# A minibinder against Iamiaceae thioredoxin

An aspartate stands among proline, alanine and valine residues on a helix of thioredoxin from Iamiaceae, a charged point on a largely nonpolar surface. An 81-residue minibinder is modelled with its β-sheet across this helix. All structures here are computed, and every verdict on binding is a prediction drawn from the modelled interface, not a measurement.

Target: MHTPTTAHPSVRVLDEASFDEVVAAPDLPVLVDFWATWCGPCAPMADVLEAFAAAEAGRVVVASVDIDAHPGLARRFEVMSAPTLLLFVDGRPEGRWVGARGPGRLREDLAPHLARG

Starting binder: RLSLADATATIDDVDDAFGTALLILRDRRGNTFYVFLKREGDRWRANIYAYAPSYYEPRTTRAERSGDRFRIEGVEFTLQR

The two are predicted to dock like this:
Amino acid sequence: MHTPTTAHPSVRVLDEASFDEVVAAPDLPVLVDFWATWCGPCAPMADVLEAFAAAEAGRVVVASVDIDAHPGLARRFEVMSAPTLLLFVDGRPEGRWVGARGPGRLREDLAPHLARG
Amino acid sequence: RLSLADATATIDDVDDAFGTALLILRDRRGNTFYVFLKREGDRWRANIYAYAPSYYEPRTTRAERSGDRFRIEGVEFTLQR
Repeated sequence: MHTPTTAHPSVRVLDEASFDEVVAAPDLPVLVDFWATWCGPCAPMADVLEAFAAAEAGRVVVASVDIDAHPGLARRFEVMSAPTLLLFVDGRPEGRWVGARGPGRLREDLAPHLARG
Repeated sequence: RLSLADATATIDDVDDAFGTALLILRDRRGNTFYVFLKREGDRWRANIYAYAPSYYEPRTTRAERSGDRFRIEGVEFTLQR
């Protein structure tokens, strides 16, 4: 069980009911972290994502999905490993990144998608 | 508790604009450490996720930064850039 040491209040926890509602919202891109408790790097990645979400508030919504709790969502988006990040713009998948990454790399990966709002 | 004393940074990633960093460290015994660093005022907080083959022990501590160096639990790590 690889639990984080600090809370992540800036990251919205999703279930199957809230997923489509949040992802389809038209105002901001939605970055979704698909994670699992058996995943070693998922806890540090959640810390990276919390800091990103706080710093980029108003330009991106950051959310998370526990893939063991919601295997239907993992199957729907072909998430085969954790962590996997999916970016949705206007309800459509626009980016996919597999594996943990640090905050600088995360900003670089997302910058092209956040520049247009 | 797994110590950082024998660990060396294999990957580092810093976002100076937001005051965050992630270090991936490995020691000679095969243990991996992910260290998330966040600037909080004039100091840094380090969340340390230590992995051994049969053991997982996360902890939070204070860290210090000087230029391209972090000091965490008494051990200094130089950023590669």

Each step makes one edit to the incumbent, the best design so far. Edits always refer to binder residues.

## The target's Asp47 and N-terminal tail

With Y49F, on strand 4, predicted binding is far worse than that of the incumbent. The binder's Tyr49 rests on the target's Pro4, Thr5, Ala43, Pro44 and Asp47, and hydrogen-bonds to Asp47 and the Thr5 backbone. Phenylalanine yields no reliable pose. Since it lacks only the hydroxyl, that group appears essential.

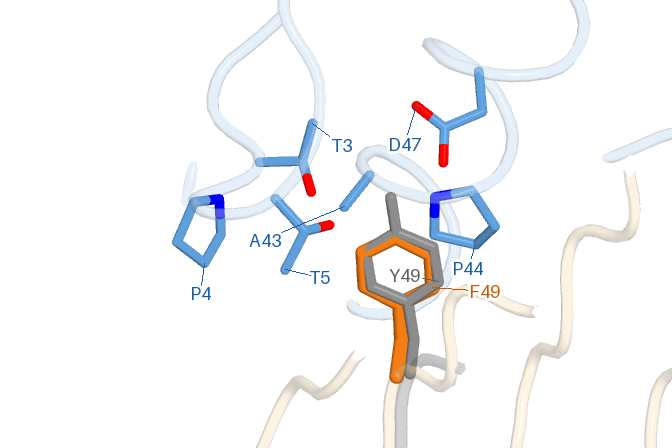
Y49F beside the target's Thr5, Ala43, Pro44 and Asp47, with the old side chain gray, the new one orange and target residues blue. In every panel, a dashed line is a polar contact in that particular model; only those that persist from model to model count as bonds in the text.

Under Y49M, computed binding drops sharply. Methionine offers neither the ring that covers the target's Pro44 nor a hydroxyl for Asp47, and the complex again has no dependable model.

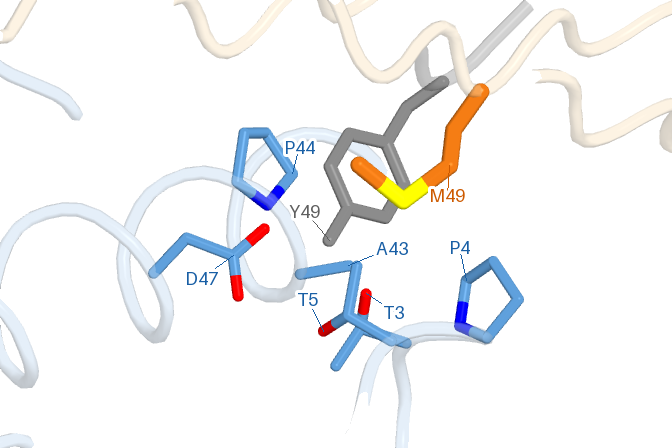
Y49M near the target's Thr5, Pro44 and Asp47.

Set against the incumbent, P58D on strand 5 is positive for predicted binding, and it is carried forward. Proline packs against the target's Thr5, which aspartate only grazes. The binder's Tyr49 also lets go of Pro4 and the Thr5 backbone, and its Tyr56 leaves His2. These losses do not explain the gain, though they suggest that a close grip on the tail is dispensable.

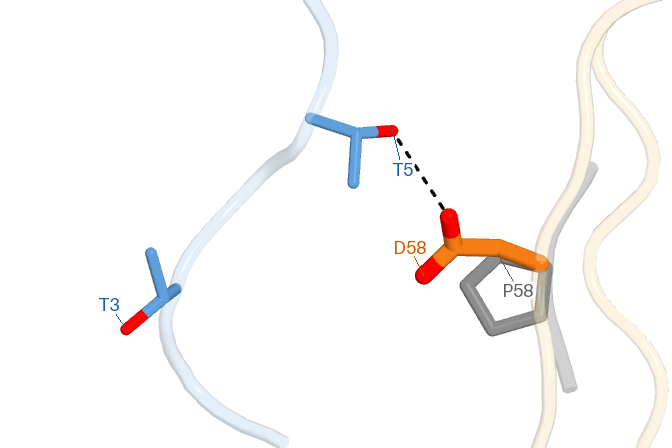
P58D near the target's Thr3 and Thr5.

## The Gly102 turn and the Val48 patch

Carrying D13S on strand 1, the binder is expected to bind far worse than the incumbent. Its Asp13 lies against the target's Gly102, Pro103 and Gly104 and hydrogen-bonds to the backbone of Gly104 and Arg105. Serine keeps those bonds and, like the binder's Asp12, gains one to the Gly102 backbone, but loses Pro103. The charge probably matters, since a carboxylate suits the exposed amides at the start of a helix better than a neutral hydroxyl does.

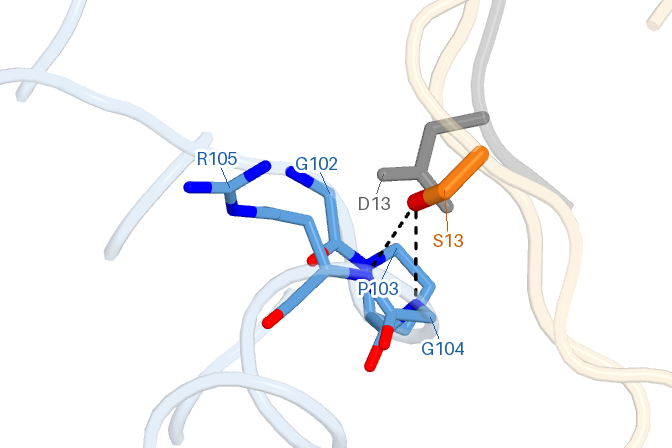
D13S against the target's Gly102, Pro103, Gly104 and Arg105.

Predicted binding after L22D, on strand 2, is worse than the incumbent's. Leucine packs against the target's Gly102. Aspartate hydrogen-bonds to that residue's backbone and touches Arg101 and Arg105, but in a different pose. The polar contacts apparently do not make up for the nonpolar fit they replace.

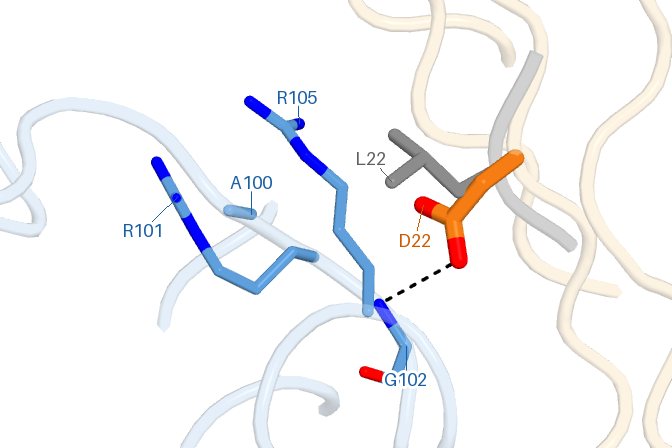
L22D with the target's Arg101, Gly102 and Arg105, the old binder laid onto the new pose.

With F36R, on strand 3, modelled binding falls steeply. Phenylalanine covers the target's Asp47 and Val48, whereas arginine gives no credible pose. Although it could in principle pair with Asp47, a flexible, charged chain seems a poor substitute for a flat ring on this patch.

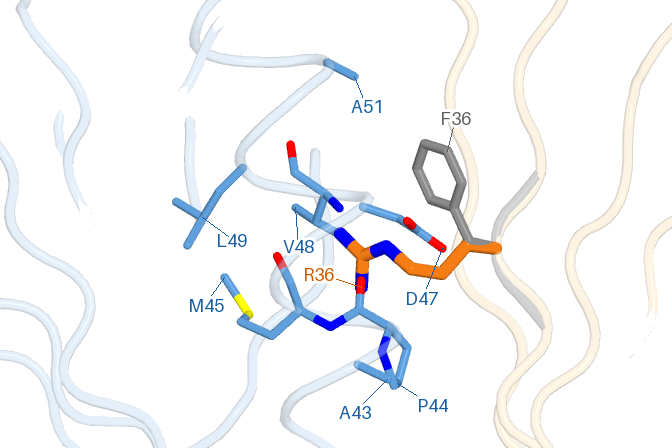
F36R near the target's Asp47, Val48 and Ala51, the variant laid onto the earlier design's pose.

The computed outcome of A21L, on strand 2, is strongly negative for binding. Alanine only brushes the target's Pro103, and with leucine no convincing complex forms. So faint a contact explains little, but the larger side chain may crowd the binder's own fold.

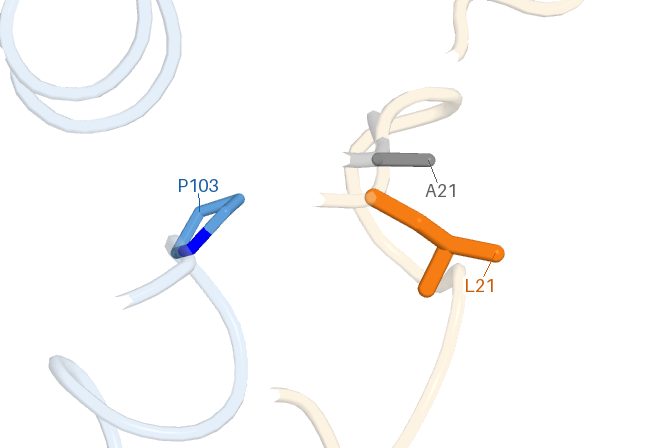
A21L near the target's Pro103.

With F36L, the binder is predicted to bind much worse than the incumbent. Leucine preserves the nonpolar character of the ring over the target's Asp47 and Val48, yet no reliable pose results. Hydrophobicity alone seems insufficient here.

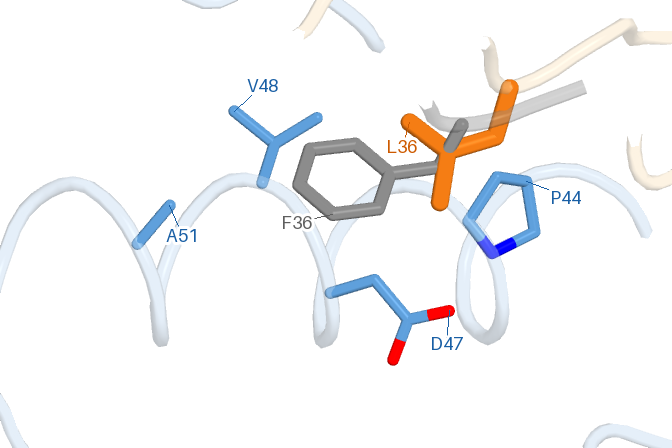
F36L beside the target's Pro44, Asp47, Val48 and Ala51.

## Binder loops and the rim of the site

Binding after S54R, in a binder loop, is predicted to be better than that of the incumbent, and the edit is retained alongside P58D. Neither serine nor arginine makes a lasting contact with the target, so the contacts leave this gain unexplained.

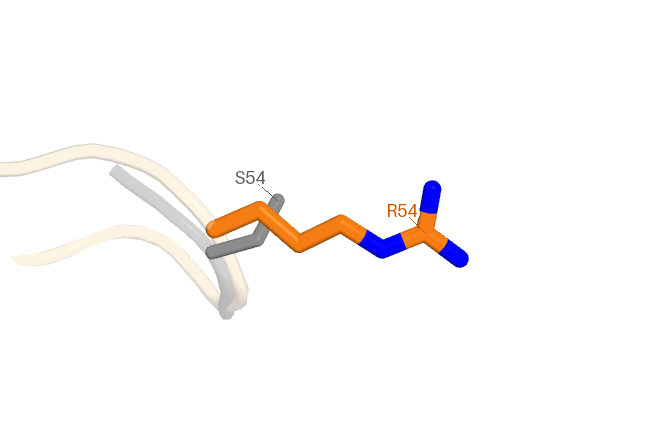
S54R, with no target residue close enough to be drawn.

Under F18N, in another loop, expected binding goes down sharply. Phenylalanine lies against the target's Ala55, Glu56 and Arg107, where a ring can cover both the alanine and the aliphatic stems of the charged residues. Asparagine, small and polar, leaves the binder without a trustworthy pose, probably because that cover is lost.

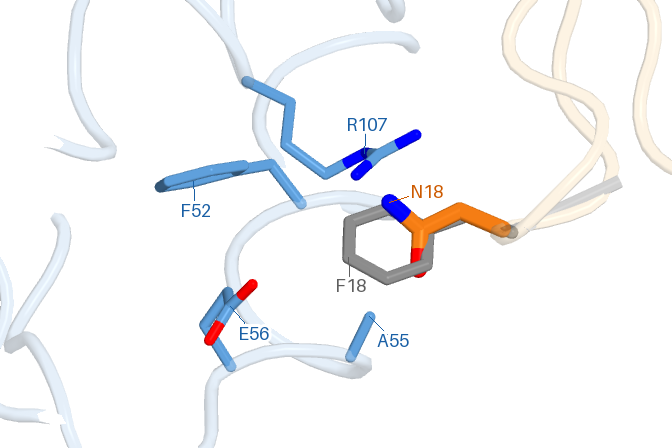
F18N near the target's Phe52, Ala55, Glu56 and Arg107, the variant laid onto the earlier design's pose.

Compared with the incumbent, Y56N on strand 5 is negative for computed binding. By this step tyrosine has no persistent target contact. Asparagine touches and hydrogen-bonds to the target's His2, but the binder's Tyr51 loses its bond to the Gly40 backbone. A bond to a presumably mobile tail may be worth less than one beside the helix.

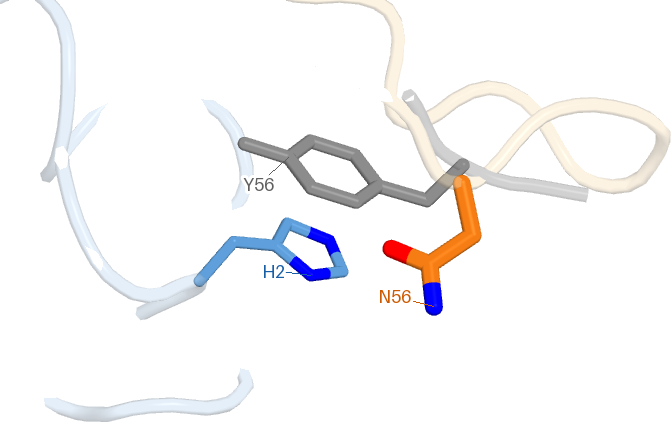
Y56N beside the target's His2.

Carrying Y34E on strand 3, the binder is modelled as binding far worse than the incumbent. Tyrosine packs against the target's Pro41 and Pro44, a common pairing of aromatic and proline rings. Glutamate brings a charge that the prolines cannot satisfy, which may be why no dependable pose emerges.

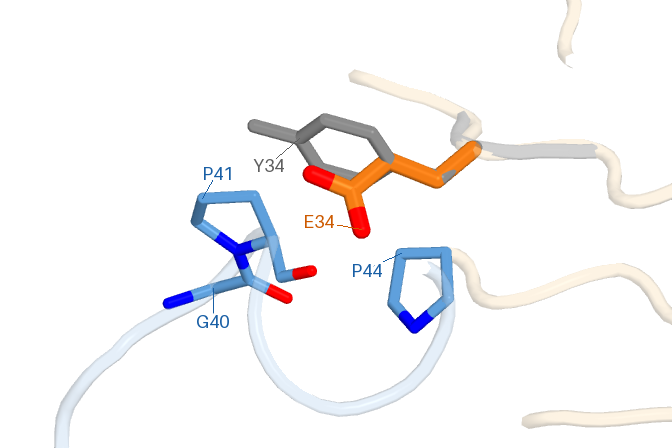
Y34E near the target's Gly40, Pro41 and Pro44, the variant laid onto the earlier design's pose.

After F18D, predicted binding is far below the incumbent's. Aspartate might pair with the target's Arg107, but it also sits near Glu56 and cannot cover Ala55 as the ring does. As with asparagine, no credible pose is found, which points to a need for a large nonpolar side chain.

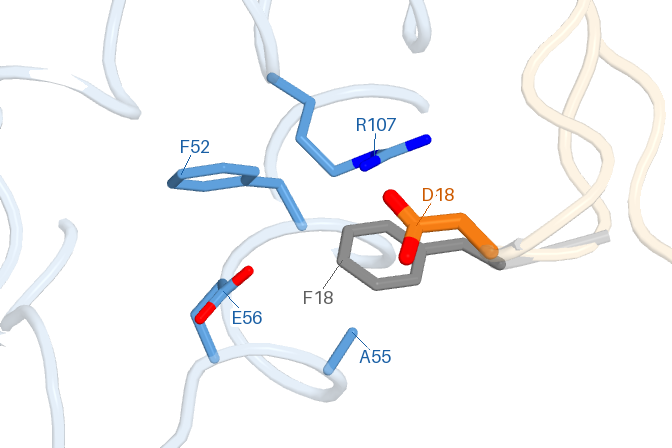
F18D near the target's Ala55, Glu56 and Arg107, the variant laid onto the earlier design's pose.

## The face of the binder's sheet

With Y49W, computed binding goes down by a large margin. Tryptophan still packs against the target's Ala43, Pro44 and Asp47 but lacks tyrosine's hydrogen bond to Asp47. The binder's Tyr51 gains contact with His2, including a hydrogen bond, while its Asp15 leaves Gly104 and its Phe18 leaves Glu56. All three replacements at position 49 remove the hydroxyl, which is the likeliest common cause.

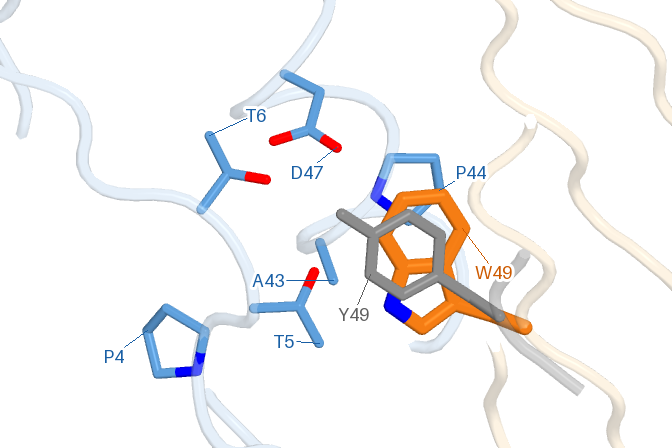
Y49W against the target's Ala43, Pro44 and Asp47.

The modelled outcome of L22Y is negative for binding. Tyrosine keeps leucine's contact with the target's Gly102 and also reaches Pro44 and Arg101. As with aspartate, more contacts bring no benefit, suggesting that this spot suits a moderately sized, wholly nonpolar side chain.

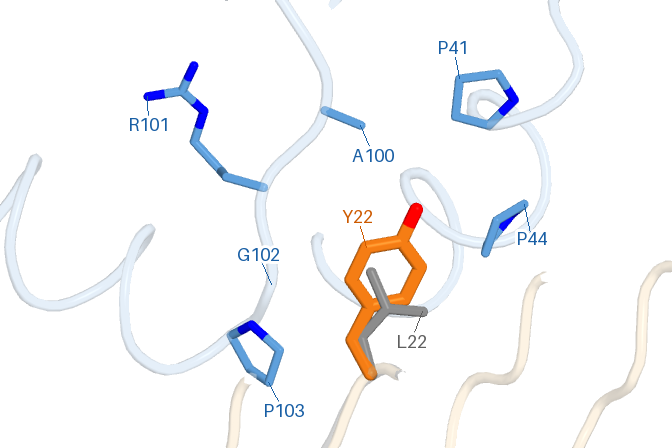
L22Y among the target's Pro44, Arg101 and Gly102.

Bearing F36M, the binder is expected to bind much worse than the incumbent. Methionine touches the target's Asp47 and Val48 just as phenylalanine does, and the binder's Tyr56 gains a hydrogen bond to His2. The contacts do not explain the drop, but together with arginine and leucine it implies that the rigid aromatic ring matters.

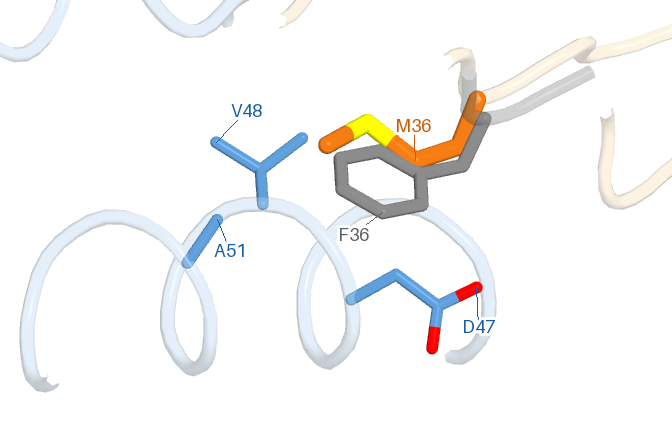
F36M against the target's Asp47, Val48 and Ala51.

Predicted binding after K38E, on strand 3, is far worse than that of the incumbent. Lysine only skims the target's Ala51, and glutamate makes no stable contact. The pose shifts, parting the binder's Asp15 from Gly104, Phe18 from Glu56 and Thr20 from Pro103. Repulsion from an acidic stretch of the target that includes Asp47 and Glu56 is a plausible cause.

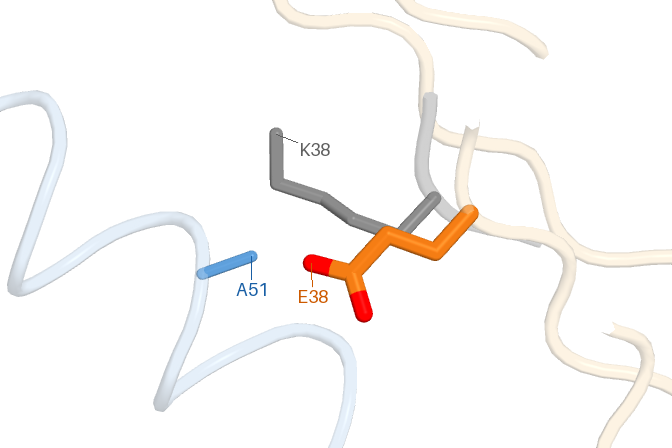
K38E near the target's Ala51.

## What the target asks of a binder

The best design carries P58D and S54R. Its interface is modelled with confidence, and it is predicted to bind far better than the starting binder.

Final binder: RLSLADATATIDDVDDAFGTALLILRDRRGNTFYVFLKREGDRWRANIYAYAPRYYEDRTTRAERSGDRFRIEGVEFTLQR

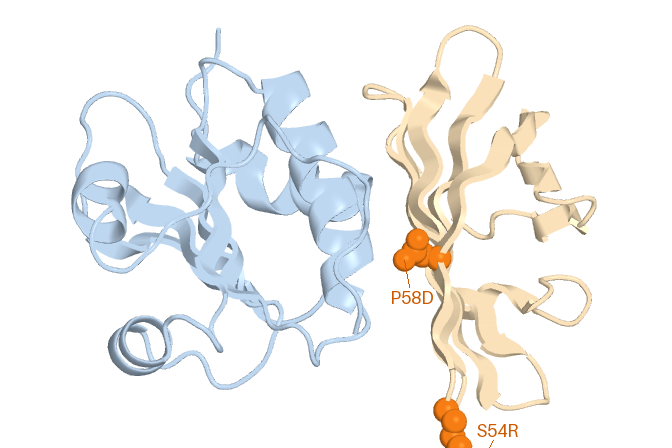
The final complex, with the target pale blue, the binder pale orange and the side chains changed by P58D and S54R as orange spheres.

The predictions favor aromatic rings along the target's helix. Binder position 49 needs tyrosine, with its hydroxyl on Asp47. Tyr34 covers the target's Pro41 and Pro44, Phe36 covers Asp47 and Val48, and Phe18 covers Ala55, Glu56 and Arg107. At the Gly102 turn, the models prefer aspartate at binder position 13 and leucine at 22. The binder's Asp15 salt bridge to Arg107, Thr20 contact with Pro103, and hydrogen bonds from Asn47 to Asp47 and from Tyr51 to Gly40 complete the interface, though none of these positions is edited.

The predictions disfavor nonaromatic replacements for those rings, added bulk at binder position 21, a negative charge at 38 and asparagine at 56. Extra contacts with the target's tail or Arg101 bring no modelled advantage, while the favored Asp58 and Arg54 lie at or beyond the edge of the interface.